# An antibody Fv against a FeoA-like protein

The starting design is an antibody Fv that sits against helices and a neighbouring strand of a bacterial ferrous iron transporter FeoA-like domain-containing protein. All structures and binding outcomes here are computed, not measured.

Target: MADESDTESRFQALPGRPISGPTATLASTRIGRGGRVHDVRGEDAISLRLLEMGLTPGVPVRVVAQAPLGDPLEVEVRGYRLSIRRAEAARVAVDPD

Starting design: VH: QVQLVQSGAEVKKPGSSVKVSCKASGYTFTDFIMHWVRQAPGQGLEWIGVIDPFLDMIAYNQKFKGRATITADKSTSTAYMELSSLRSEDTAVYYCARLRLGIGSRKDDKAVWGQGTLVTVSS VL: QIQLTQSPSSLSASVGDRVTITCSASSSISYLYWYQQKPGKAPKAWIYKTSNLESGVPSRFSGSGSGTDYTLTISSLQPEDFATYYCQQAYSPPRTFGGGTKVEIK

Backbone model:
């Protein structure tokens, strides 16, 4: 019987290659929870802006708050707080803690 | 040509607020992220925060969280930084800057700084 | 966040001297940026991505380095080069600046 645990380690993202399969996003992360950024979806100007703000593969990230109407989110990353809309947060794949 | 033109010098009393404007021209305002940096007299450069005016993504140096508010008006290509609860140590020249991207690069992304806005906080 | 330590904080040099300014990062980065600032003026973009001169920067300037250790070198100092030079990293947000190196006339 093949061991499925080794298969997931082989799909760890290389720079510029997203991992296939369903992945939690920063937008689906509950307040008080977090993980590590897996990748940022897209190869356009929006993805570069998200990376520039520090949402890069491997970085710890945590959702710390949301505005009263549920958007935008406030996330903690790299020792600072980032305000980000759910539409853009949905581009950020996260490996949950 | 790319220019960032800031509002004029201000003299403020402790406890008040200041709002500095930075009008961009010569490029598509929403294509670039705008940084705010300050420099106290005789001191180095201190990063305040940044806004992406297309995505309305905003980040602040934690030192200024709760006192600094960064906004942008896309219709006038103008960024703003407001600092509240001013103290004498907030006396500085405040700059807006369109800095080169750290991760990606574009041929036309040479850093451009505004001329600076002196804010003097005194009784 | 990544701290940048510039050395020296100031130096005095004569026209014609070779000047080397260092910038050390608290952890490894991929690229470093340099700005020149004259008194009363905004910083000017000077060197980007470690070794690329911005347009209009004289060829006597050069940048090098990798990992944690970076340098700016002026091969033959000229009167217009007396200024403060700042390094800046953009590898790991938030962006941080070195404390500056003031180059003065001897």

Numbering runs sequentially along each chain. HC and LC mark the binder's heavy and light chains.

HC Asp52 forms a salt bridge with target Arg49, and LC Arg95 forms another with target Glu52. Around them, hydrophobic side chains of CDR-H2 cover target Ile46, Leu50 and Met53, while CDR-L3 reaches target Tyr80.

Each candidate adds one substitution to the incumbent, the best design so far, and is compared with it. Only improvements carry forward.

## The heavy-chain loops

Q: HC Phe54 rests against target Ile46. What does changing HC Phe54 to Trp do?

A: Predicted binding is greatly improved, and this candidate becomes the incumbent. Trp keeps target Ile46 and adds Ala45 and Arg49, so its larger ring probably buries more of the helix surface.

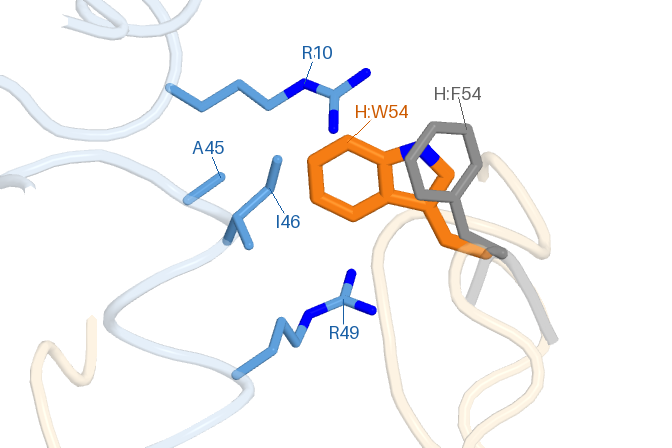
HC Phe54 to Trp, with the old binder laid onto the new pose: old side chain gray, new one orange, and target Arg10, Ala45, Ile46 and Arg49 blue. Only one of the repeated predictions is pictured each time, with dashes for its possible hydrogen bonds; the discussion ignores those that don't recur across predictions.

Q: HC Asp31 makes a backbone hydrogen bond to target Arg49. How does HC Asp31 to Ser fare?

A: Predicted binding is essentially unchanged, so Asp stays. Ser makes the same backbone bond, which suggests that the negative charge is dispensable here.

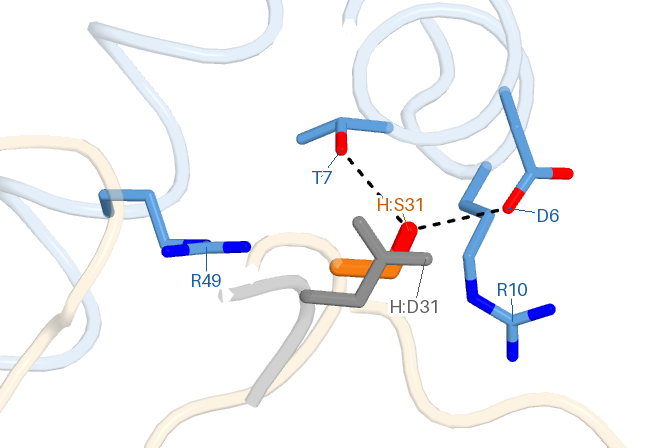
HC Asp31 to Ser, with target Asp6, Thr7, Arg10 and Arg49.

Q: HC Leu55 nestles among target Ile46, Arg49 and Glu88. What follows from HC Leu55 to Met?

A: The modelled interaction gets much weaker, and no reliable pose emerges. Met is also hydrophobic, but its longer, flexible chain may fit less snugly than branched Leu.

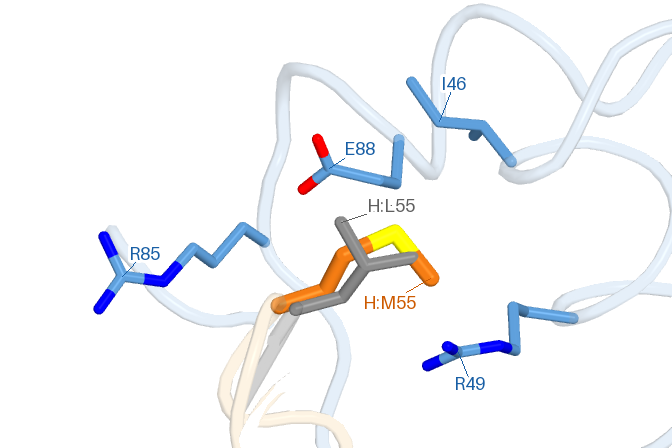
HC Leu55 to Met, with target Ile46, Arg49, Arg85 and Glu88.

Q: HC Ser105, in CDR-H3, has no consistent contact with the target. What is the effect of HC Ser105 to Arg?

A: Predicted binding is improved, and Arg joins the incumbent. It finds no consistent partner either, so the contacts do not explain the gain.

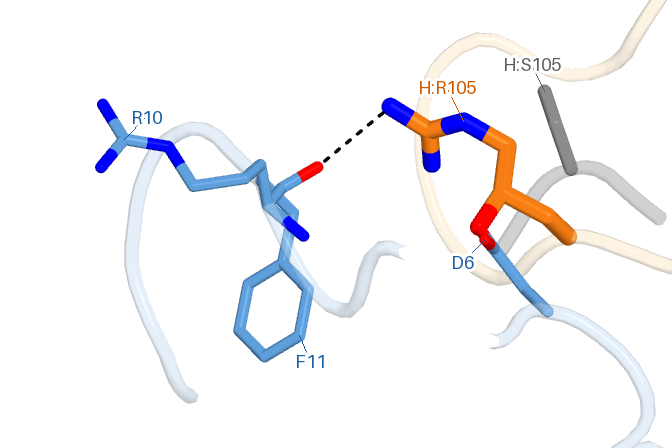
HC Ser105 to Arg, with the old binder laid onto the new pose and target Asp6, Arg10 and Phe11 shown.

Q: HC Asp52 lies against target Arg49 and pairs with its charge. What happens with HC Asp52 to Asn?

A: Predicted binding is sharply reduced, and the binder cannot be placed with confidence. Asn is similar in shape but neutral, which points to the loss of the salt bridge.

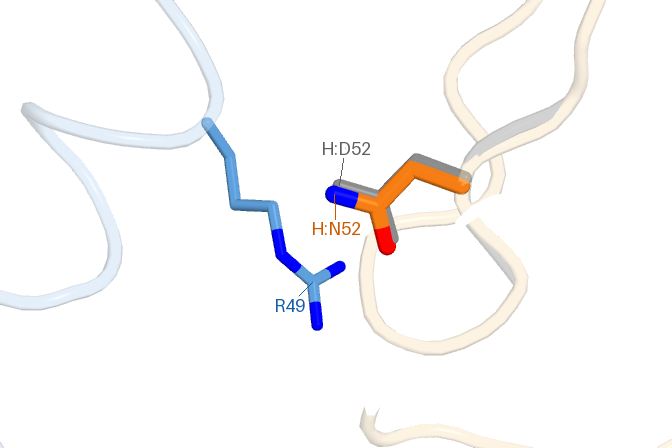
HC Asp52 to Asn, laid onto the earlier design's pose, with target Arg49.

## Both chains along the Arg49 helix

Q: LC Pro93, in CDR-L3, touches target Met53, Gly54 and Arg78, with a backbone hydrogen bond to that arginine. How does LC Pro93 to Leu compare?

A: The modelled interaction gets stronger, making this the incumbent. Leu lies against target Met53 and Tyr80. The hydrogen bonds to target Arg78 from this position and LC Ser92 disappear, but HC Ile33 now reaches target Met53, and HC Gln62 hydrogen-bonds to target Glu76 and Gly79. The gain may come from this wider settling as well as from Leu's own packing.

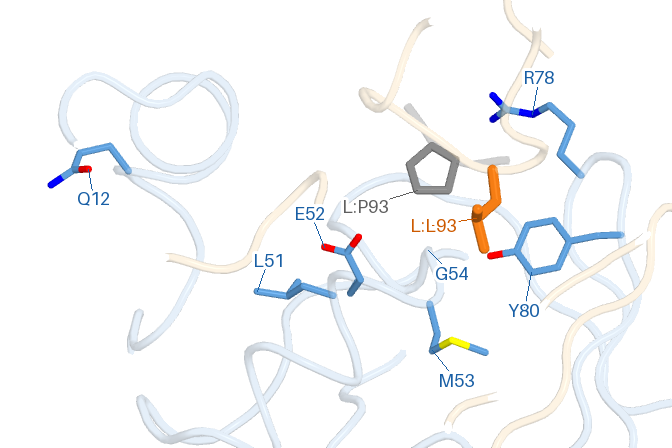
LC Pro93 to Leu, with target residues including Met53, Gly54, Arg78 and Tyr80.

Q: HC Phe32, in CDR-H1, grazes target Arg49. What comes of HC Phe32 to His?

A: Predicted binding holds about level, and Phe is retained. His brushes the same arginine just as lightly, so neither ring seems to contribute much directly.

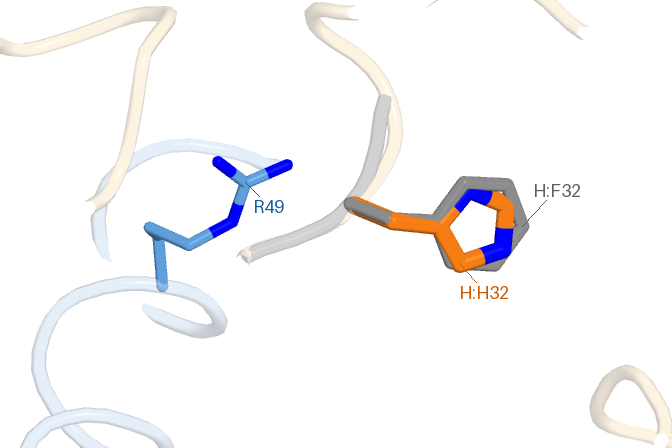
HC Phe32 to His, with target Arg49.

Q: HC Ile103, in CDR-H3, contacts target Thr7, Phe11, Leu51 and Glu52, with a backbone hydrogen bond to the glutamate. What does HC Ile103 to Leu do?

A: The modelled interaction is about as strong as before, so the incumbent stands. Leu keeps the hydrogen bond and all the packing except that against target Glu52, while HC Lys65 gains contact with target Arg81. Either isomer apparently suits this patch.

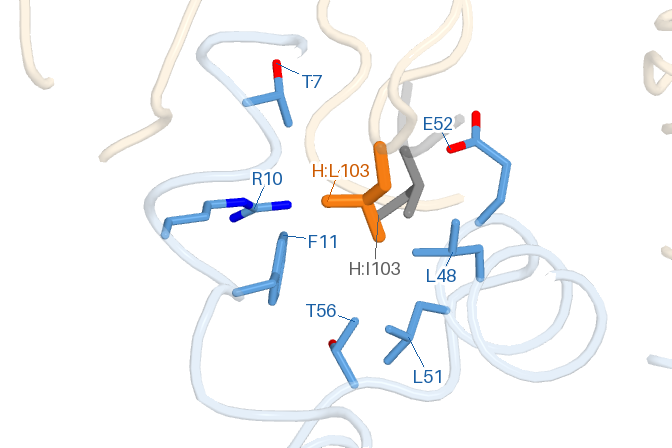
HC Ile103 to Leu, with target residues including Thr7, Phe11, Leu51 and Glu52.

Q: HC Asp52 to Gly removes the side chain paired with target Arg49. What is the result?

A: Predicted binding is greatly reduced, with no dependable pose. Gly cannot form the salt bridge and may also loosen the loop.

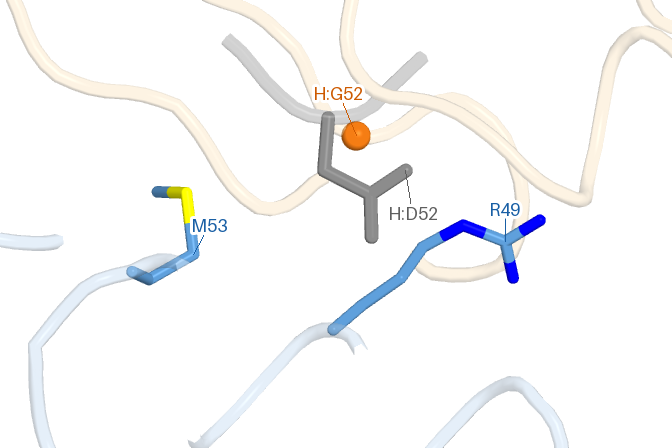
HC Asp52 to Gly, with target Arg49 and Met53.

## CDR-L2 and the target's N-terminus

Q: LC Lys49 leans on target Ala2. How does LC Lys49 to Met turn out?

A: The modelled interaction becomes far weaker. Met makes no lasting target contact. Lys may be attracted to the acidic target Asp3 and Glu4, although its small contact alone does not explain so large a loss.

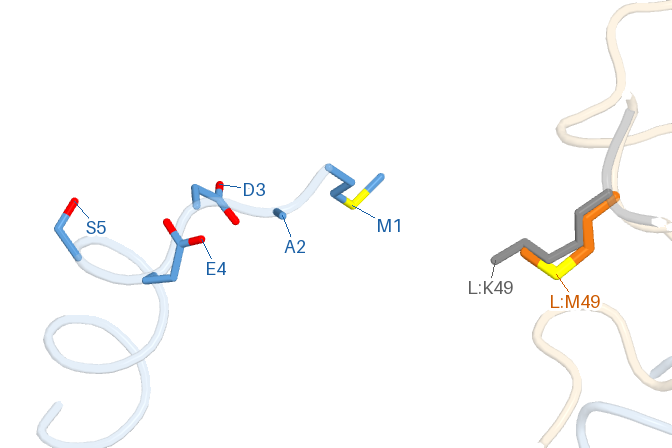
LC Lys49 to Met, with target Met1 through Ser5.

## CDR-H2 and CDR-H1

Q: HC Leu55 contacts target Ile46, Arg49 and Glu88 in the incumbent. What about HC Leu55 to Ser?

A: There is a large reduction in predicted binding. The binder adopts a different pose, in which Ser hydrogen-bonds to target Thr56 and touches Pro57. Together with the Met candidate, this suggests that the original site needs Leu's shape as well as its hydrophobicity.

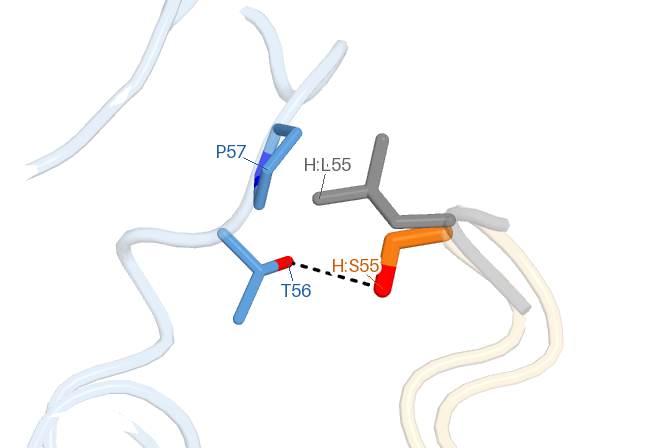
HC Leu55 to Ser, with the old binder laid onto the new pose and target Thr56 and Pro57 shown.

Q: HC Ile58 hydrogen-bonds to target Ser83, backbone to backbone. What follows from HC Ile58 to Leu?

A: Predicted binding is reduced. Leu keeps that bond and adds packing against the serine, but HC Gln62 loses its backbone bond to target Gly79. Ile branches nearer the backbone and favors extended conformations, so it may align this segment better with the target's strand.

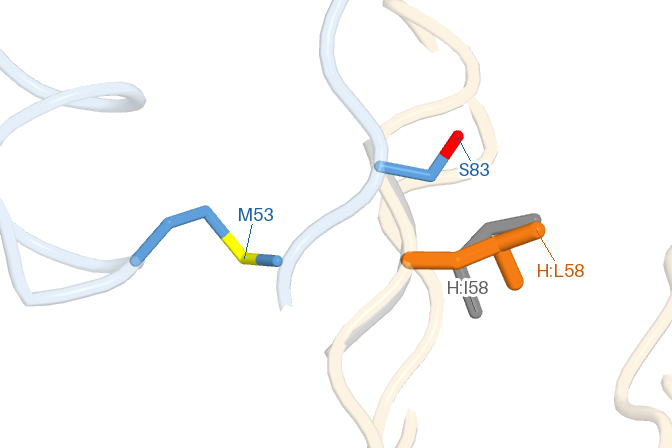
HC Ile58 to Leu, with target Met53 and Ser83.

Q: HC Asp52 to Ala puts a methyl group where the acidic side chain meets target Arg49. How does it fare?

A: The modelled interaction gets much weaker, and its geometry is uncertain. Ala is less flexible than Gly yet also suffers, so the missing charge is the likelier shared cause.

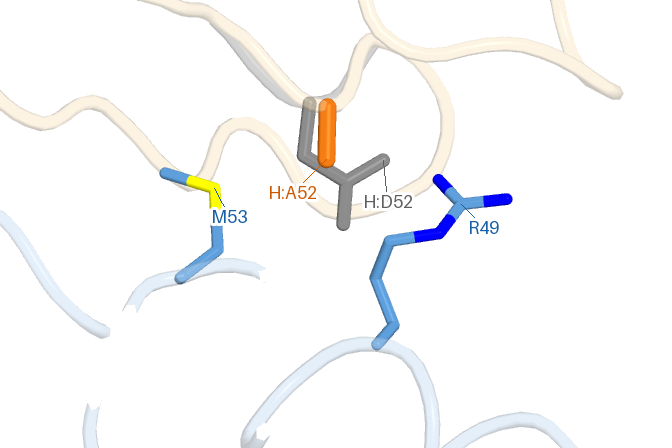
HC Asp52 to Ala, laid onto the earlier design's pose, with target Arg49 and Met53.

Q: HC Val50 sits against target Met53. What is the effect of HC Val50 to Trp?

A: Predicted binding falls steeply, and no convincing pose is found. Several binder side chains already surround that methionine, probably leaving no room for an indole ring.

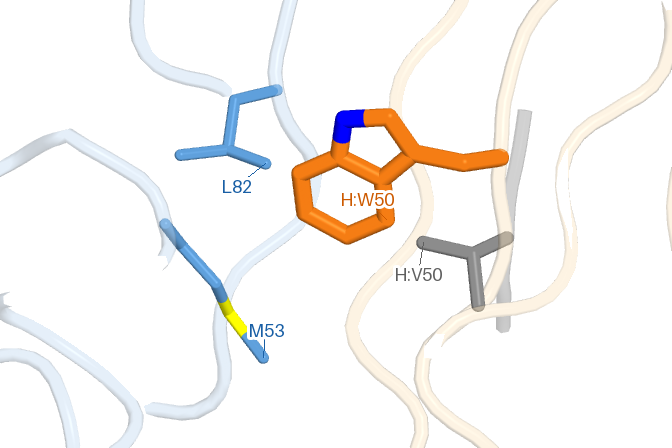
HC Val50 to Trp, with target Met53 and Leu82.

Q: HC Asp31 meets target Arg49 through a backbone hydrogen bond. What happens with HC Asp31 to Trp?

A: Predicted binding is much reduced, leaving no trustworthy pose to inspect. Since neutral Ser is tolerated, bulk that crowds the interface or distorts the loop is a likelier cause than lost charge.

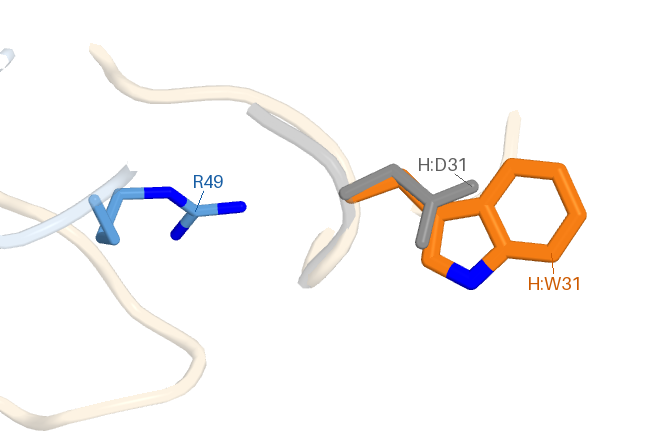
HC Asp31 to Trp, laid onto the earlier design's pose, with target Arg49.

Q: HC Asp52 is salt-bridged to target Arg49. How does HC Asp52 to Lys compare?

A: The modelled interaction is far weaker, and the pose is unresolved. Lys would presumably repel the arginine and, like Asn, Gly and Ala, cannot replace the carboxylate.

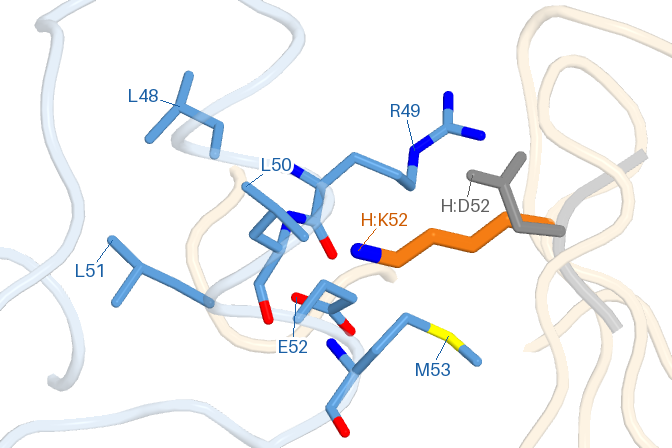
HC Asp52 to Lys, laid onto the earlier design's pose, with target Leu48 through Met53.

## CDR-L3 and the N-terminal helix

Q: LC Tyr91 rests on target Arg10 and makes a backbone hydrogen bond to it. What does LC Tyr91 to Asp do?

A: Predicted binding is roughly unchanged, and Tyr stays. Asp makes no consistent target contact despite being opposite in charge to the arginine, suggesting that Tyr's contacts add little.

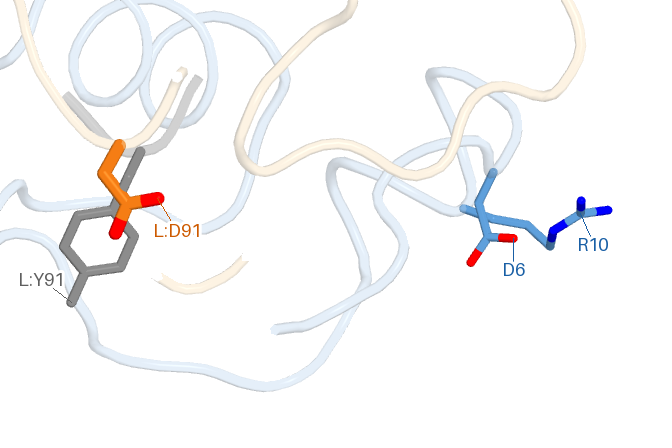
LC Tyr91 to Asp, with target Asp6 and Arg10.

## The whole interface

The best design carries HC Phe54 to Trp, HC Ser105 to Arg and LC Pro93 to Leu. Its predicted binding is greatly improved over the start, and its interface is modelled with confidence.

Best design: VH: QVQLVQSGAEVKKPGSSVKVSCKASGYTFTDFIMHWVRQAPGQGLEWIGVIDPWLDMIAYNQKFKGRATITADKSTSTAYMELSSLRSEDTAVYYCARLRLGIGRRKDDKAVWGQGTLVTVSS VL: QIQLTQSPSSLSASVGDRVTITCSASSSISYLYWYQQKPGKAPKAWIYKTSNLESGVPSRFSGSGSGTDYTLTISSLQPEDFATYYCQQAYSLPRTFGGGTKVEIK

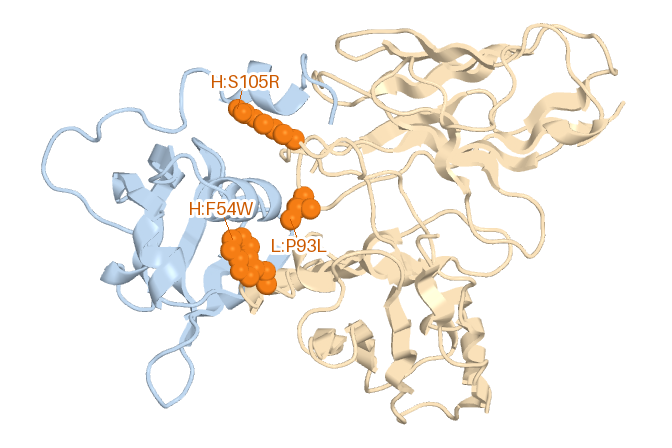
The whole complex, with the target pale blue, the binder pale orange and side chains that differ from the start as orange spheres.

The predictions favor a binder built around the target helix from Ala45 to Met53. That means Asp at HC 52 to pair with target Arg49, a broad aromatic ring at HC 54, and branched, hydrophobic Leu at HC 55. Around target Met53, they favor compact Val at HC 50 and Leu at LC 93. HC Met57 and the salt bridge from LC Arg95 to target Glu52 also belong to this modelled core, though no candidate tests them.

Further out, the predictions prefer Ile at HC 58, Lys at LC 49 and Arg at HC 105, the last two for unclear reasons. They tolerate Ser at HC 31, His at HC 32, Leu at HC 103 and Asp at LC 91. They argue most strongly against removing the charge at HC 52, replacing HC Leu55 with Met or Ser, exchanging LC Lys49 for Met, and placing bulky Trp at HC 31 or HC 50.